User: The target is a winged helix DNA-binding domain-containing protein from Prochlorococcus.

Target sequence: MLLIDQKIFRRAKKGIRNCPFNLLLFQSLQKESLSAQDVFENKSKYLRQEFMFINSSLFIENEFLKLIKIGVLRREVDGQGLTSKVRITPTGRKVLESHADLFTKRLSLIKKLIKCLKYQLSPR

Starting minibinder: SPTAAEVKEYLSDPKRYQAFPDAIKKFVQRGGRDRLQAFLAAVEAGMSDDEALVRLFVMVREAAAQ

Predicted structure:
């Protein structure tokens, strides 16, 4: 039981620490839902400075999908079904509350450049 | 060939760092896709962070020299 919870939280912690989003994005997602397009249109507000070079909401959508896969985010559901917007999960909230230092220790230089490289190698 | 420390110092300048994504884009556009994919495979196979940084920088610098 506790070992499974530890693995889930460790994965979520790594995912949040290594993502291109700043703390303000996750704080906003505790109170509202946002789409990849919403974040892209306000990228100076939600992305870490190193990622201002992006020119497409597809980068953000791919990063959302990574956070959904590890259980930090989920798609919002309304009366019409699944939307393009994401919300933070209970797991994501718990990680944010218990690990305030996630945004002070950053990705190493090479890991940031590899994200950029993978973005440039994506099919388009 | 530069050391990892020299690459880190070079890219500590915000202007140089912010130009590096465009250099990667140029390298891909000039047929560098296969080399970058092979590089990523080597990273996944356990290449150290320092070695990866130096190799990526050297590969891409040609495109950035324009």
């Amino acid at each position: 039981m506790l070992l499974i919870d530890q693995k889930i939280f460790r994965r979520a912690k790594k995912g949040i620490r290594n993502c291109p989003f700043n703390l303000l994005l996750f704080q906003s997602l505790q109170k509202e839902s946002l789409s990849a397009q919403d974040v892209f249109e306000n990228k100076s507000k939600y992305l870490r400075q190193e990622f201002m070079f992006i020119n497409s909401s597809l980068f953000i959508e791919n990063e959302f999908l990574k956070l959904i896969k590890i259980g930090v985010l989920r798609r919002e559901v309304d009366g019409q079904g699944l939307t393009s917007k994401v919300r933070i999960t209970p797991t994501g909230r718990k990680v944010l509350e218990s690990h305030a230092d996630l945004f002070t220790k950053r990705l190493s230089l090479i890991k940031k450049l590899i994200k950029c490289l993978k973005y440039q190698l994506s099919p388009r | 060939s530069p050391t990892a420390a020299e690459v880190k110092e070079y890219l500590s300048d915000p202007k140089r760092y912010q130009a590096f994504p465009d250099a990667i884009k140029k390298f891909v556009q000039r047929g560098g896709r296969d080399r970058l994919q092979a590089f990523l495979a080597a990273v996944e196979a356990g290449m150290s962070d320092d070695e990866a940084l130096v190799r990526l920088f050297v590969m891409v610098r040609e495109a950035a020299a324009q």

All structures and outcomes here are computed predictions, with no binding measurements behind them.

What happens with Pro21Gln in the binder's second helix together with Leu36Val in its third?

Advisor: This step is predicted to be advantageous, and both replacements enter the running best. Gln21 keeps proline's contacts with target Phe53 and Cys116 and adds a hydrogen bond to the backbone of target Glu50. The smaller Val36 still meets target Leu117 and Leu121. The new bond may help, but neither replacement can be credited alone.

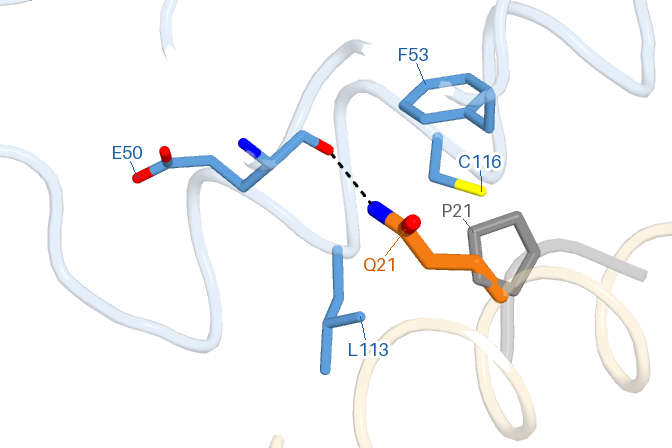
Pro21Gln, with the old side chain in gray, the new one in orange, and target Glu50, Phe53, Leu113 and Cys116 in blue. The close-ups each come from a single predicted structure, whose polar contacts are dashed; the text goes by what most predictions agree on, which may be fewer bonds.

User: What about Leu11Ile, in the first helix, with Gln21His?

Advisor: The pair is predicted to be damaging and is dropped. Binder Leu11 had rested against target Leu109, and Gln21 had bonded to target Glu50. The altered binder cannot be placed reliably on the target, so the cause is unclear.

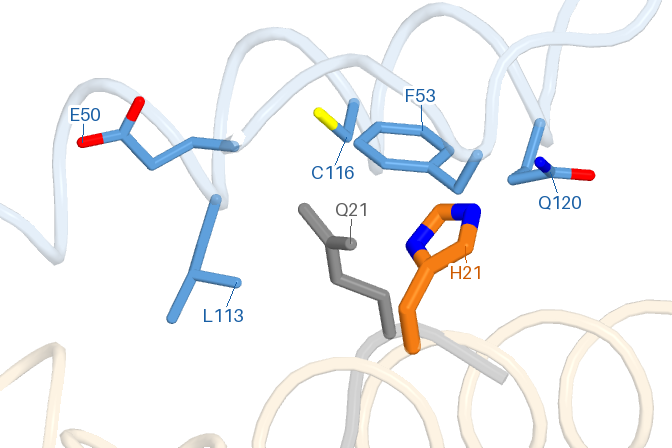
Gln21His among target Glu50, Phe53, Leu113, Cys116 and Gln120.

User: And Arg33Tyr, in the third helix?

Advisor: It is predicted to be tolerated, with no real gain, so Arg33 stays. Tyrosine still touches target Leu121 but loses arginine's hydrogen bond to that residue's backbone, which suggests the bond is dispensable.

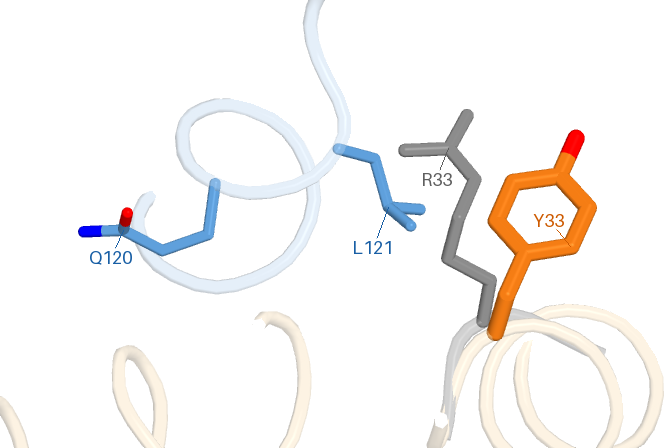
Arg33Tyr beside target Gln120 and Leu121.

User: How does Gln18Phe fare in the second helix?

Advisor: Predicted to be advantageous, it joins the running best. Glutamine has no consistent contact with the target, whereas phenylalanine grazes target loop residues Gln49 and Glu50. The ring may cover a little of the loop, though such light contact explains little.

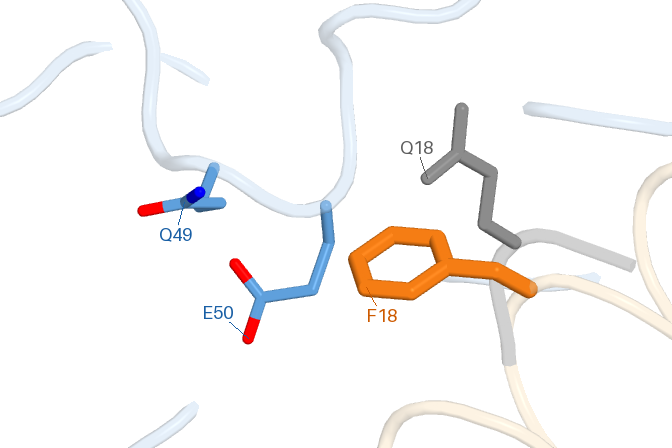
Gln18Phe near target Gln49 and Glu50.

User: What does Tyr17Trp do next door?

Advisor: This replacement is predicted to be advantageous and is kept. Tyrosine lies against target Glu50, Leu109 and Leu113. Tryptophan retains these, reaches target Lys112 and Cys116, and hydrogen-bonds to the Glu50 backbone, while binder Gln21 loses its own bond there. Binder Phe18 also gains contact with target Phe53. The larger indole, with its NH donor, seems suited to bridging the target's loop and helix.

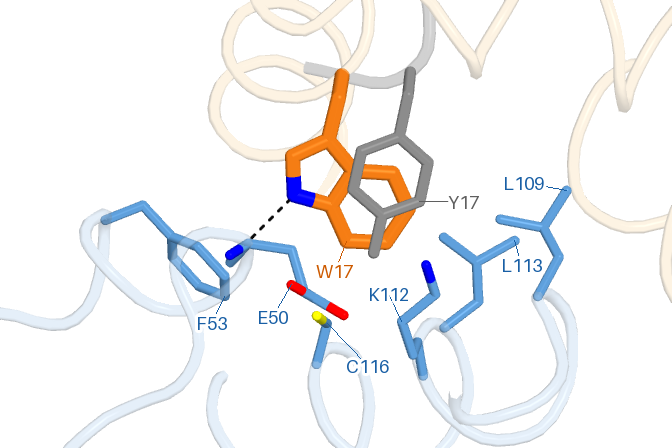
Tyr17Trp with target Glu50, Phe53, Leu109, Lys112, Leu113 and Cys116.

User: Farther along that helix, what about Val28Ser?

Advisor: The step is predicted to be damaging, so Val28 remains. Valine sits against target Gln120, which the smaller, polar serine hardly reaches, and binder Gln37 loses contact with target Leu121. Some nonpolar bulk probably helps seat this end of the target helix.

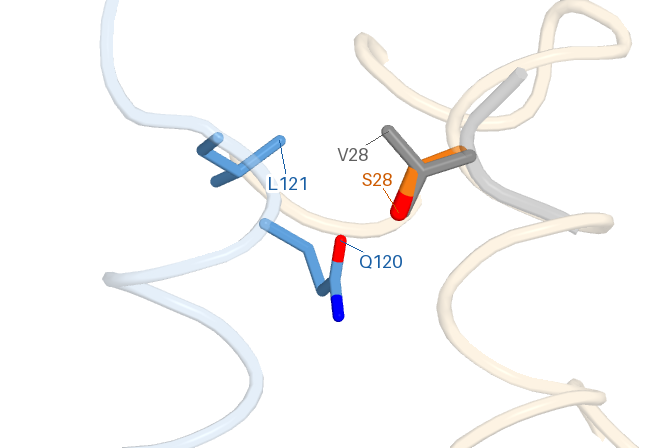
Val28Ser beside target Gln120 and Leu121.

User: What comes of Val36Gly?

Advisor: Glycine is predicted to be damaging, and Val36 stays. Without a side chain, the position only brushes target Leu117 and Leu121, and binder Trp17 also loses its hydrogen bond. Leucine and valine both cover those two leucines, so lost hydrophobic packing is a likely cause. Glycine may also loosen the binder's helix.

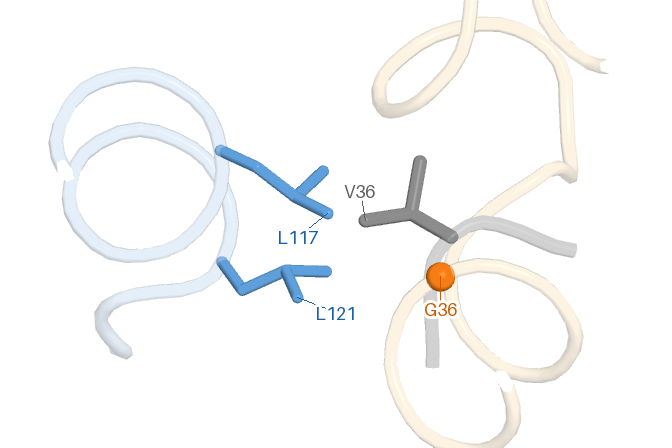
Val36Gly facing target Leu117 and Leu121.

User: And Leu53Lys, in the fourth helix?

Advisor: The running best takes this replacement, which is predicted to be advantageous. Leucine touches only target Leu109, while lysine spans Leu109 and Ile110. Binder Leu40 and Val43 also gain contacts with target Leu117 and Ile114, respectively. Lysine's long hydrocarbon stem can plausibly lie across the nonpolar patch while its charge stays in water.

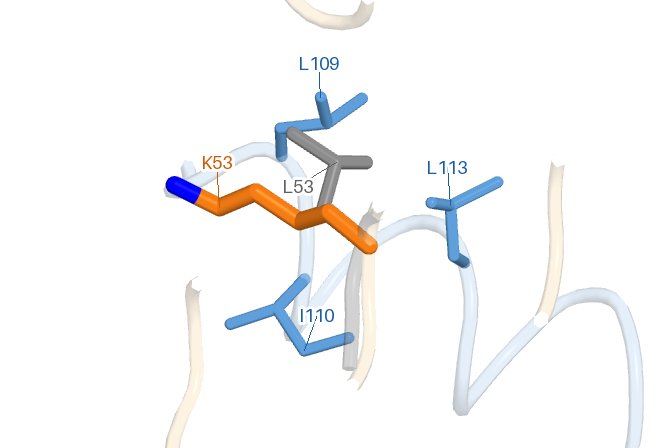
Leu53Lys with target Leu109, Ile110 and Leu113.

User: What happens with Gln21Leu?

Advisor: It is predicted to be severely damaging, so Gln21 is retained. Both side chains meet target Phe53 and Cys116, although binder Ile24 loses target Gln120 and binder Val43 loses target Ile114. These shifts do not readily explain so large an effect, and glutamine's hydrogen bond to target Glu50 is already absent from the running best.

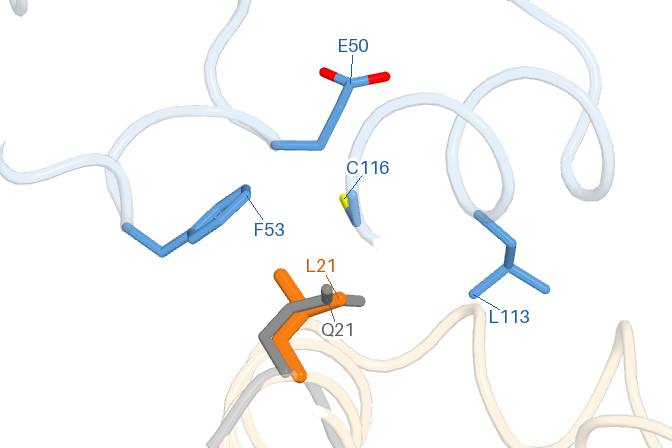
Gln21Leu among target Glu50, Phe53, Leu113 and Cys116.

User: How about Gln37Arg, in the third helix?

Advisor: Arginine is predicted to be tolerated, leaving the running best unchanged. Either residue leans on target Leu121, perhaps through its hydrocarbon stem, which would make the polar tip less important.

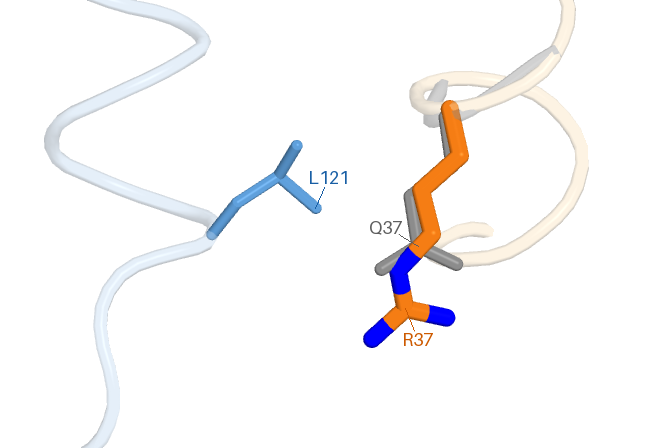
Gln37Arg next to target Leu121.

User: What does Phe20Ile do in the second helix?

Advisor: This step is predicted to be highly damaging and is discarded. Phenylalanine presses against target Leu113, whereas isoleucine makes no lasting target contact. Binder Asp49 and Lys53 also lose contact with target Ile110 and Leu109, respectively. Being hydrophobic appears insufficient here without the ring's reach and shape.

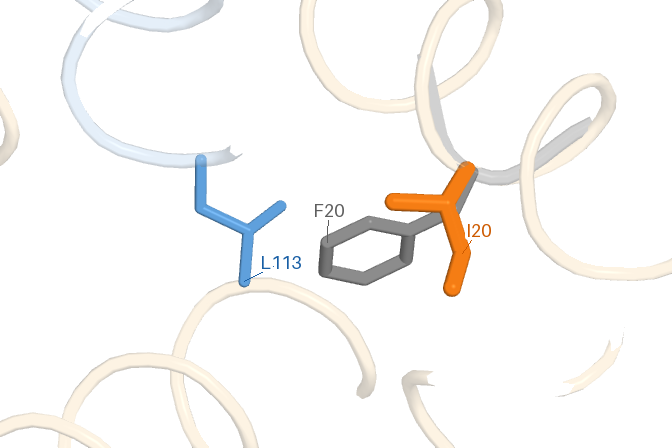
Phe20Ile opposite target Leu113.

User: And Leu40Met, in the third helix?

Advisor: Methionine is predicted to be tolerated but no better, so Leu40 stays. It keeps leucine's contact with target Leu117 and trades target Ile114 for Lys118, apparently an even exchange between nonpolar side chains of similar size.

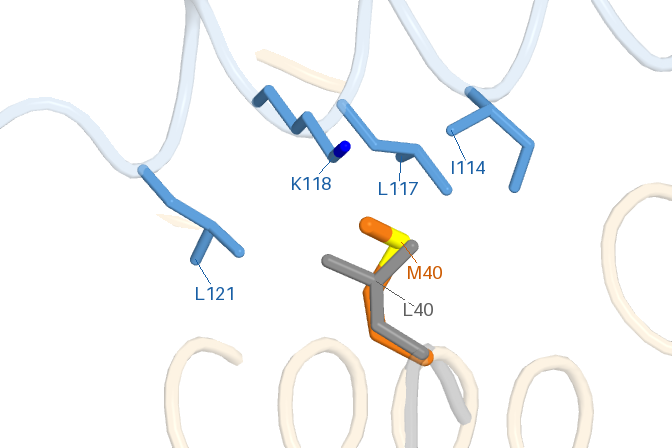
Leu40Met with target Ile114, Leu117, Lys118 and Leu121.

User: What follows from Phe18Asp?

Advisor: The replacement is predicted to be damaging, and Phe18 remains. Its contact with target Phe53 dwindles to a light touch with aspartate, whose charge may also sit poorly near target Glu50. Both glutamine and aspartate trail phenylalanine, suggesting that this loop prefers a large nonpolar neighbor.

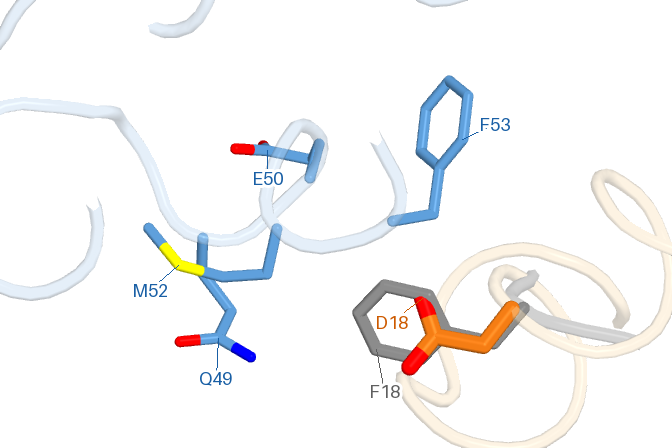
Phe18Asp near target Gln49, Glu50, Met52 and Phe53.

User: What about Phe20Arg combined with Ala52Ser, in the fourth helix?

Advisor: Together they are predicted to be severely damaging, and neither is kept. Binder Phe20 and Ala52 had met target Leu113 and Ile110, respectively, and the variant has no dependable modelled arrangement. Polar groups probably suit these hydrophobic partners badly, but the two effects cannot be separated.

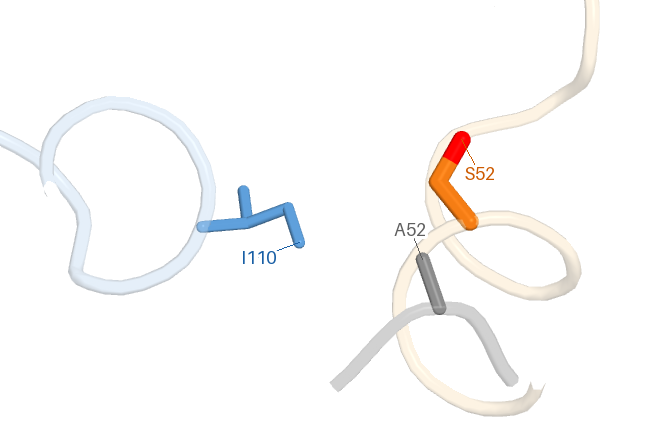
Ala52Ser beside target Ile110.

User: How does Gln21Pro fare with Arg61Glu, in the fourth helix?

Advisor: Predicted to be strongly damaging, this pair is set aside. Proline still touches target Phe53 and Cys116, but binder Trp17 loses its contact with that cysteine. Neither residue at binder position 61 steadily engages the target. Proline may strain the second helix, though the charge reversal could also matter.

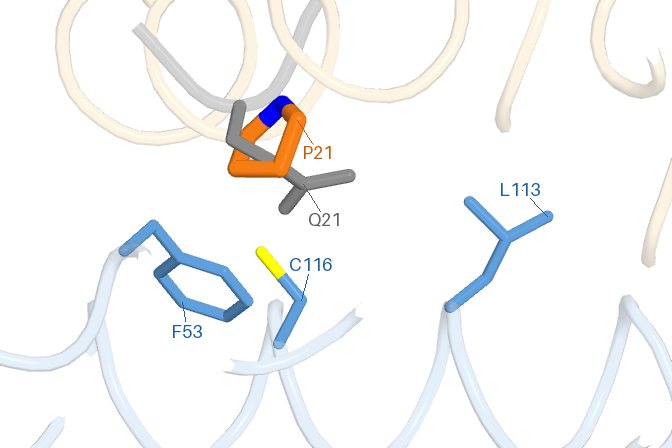
Gln21Pro with target Phe53, Leu113 and Cys116.

User: And Trp17His?

Advisor: Histidine is predicted to be highly damaging, so Trp17 stays. The hydrogen bond to target Glu50 and the contacts with target Lys112 and Cys116 disappear, leaving only glancing contact with Glu50, Leu109 and Leu113. Histidine also has a ring NH, but seems too small to span the site.

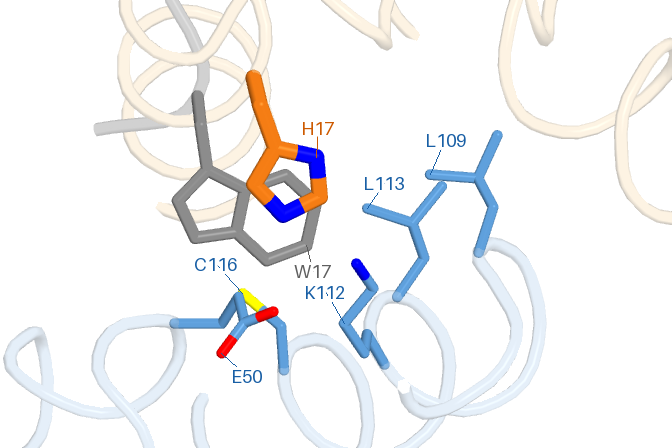
Trp17His among target Glu50, Leu109, Lys112, Leu113 and Cys116.

User: Which design is best overall?

Advisor: It carries Tyr17Trp, Gln18Phe, Pro21Gln, Leu36Val and Leu53Lys. It is predicted to be far better than the start, with a confidently modelled interface.

Final sequence: SPTAAEVKEYLSDPKRWFAFQDAIKKFVQRGGRDRVQAFLAAVEAGMSDDEAKVRLFVMVREAAAQ

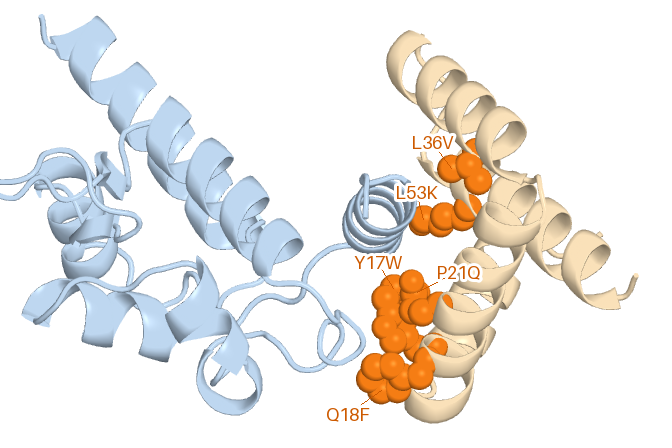
The final complex, with the target pale blue, the binder pale orange and the side chains that differ from the start as orange spheres.

User: What does this target want from a binder?

Advisor: The predictions favor covering the target's hydrophobic helical face, from Leu109 to Leu121, while reaching the loop around Glu50 and Phe53. On the binder's second helix, they favor large aromatics: Trp17 to bridge loop and helix, Phe18 against target Phe53, and Phe20 against target Leu113. Glutamine is preferred at binder position 21, for reasons the contacts leave unclear.

Elsewhere on the binder, they favor nonpolar side chains at 28, 36 and 40, and lysine over leucine at 53. Positions 33, 37 and 40 each accept an alternative that preserves some packing. The predictions argue against smaller side chains at 17 and 20, aspartate at 18, leucine at 21, serine at 28 and glycine at 36.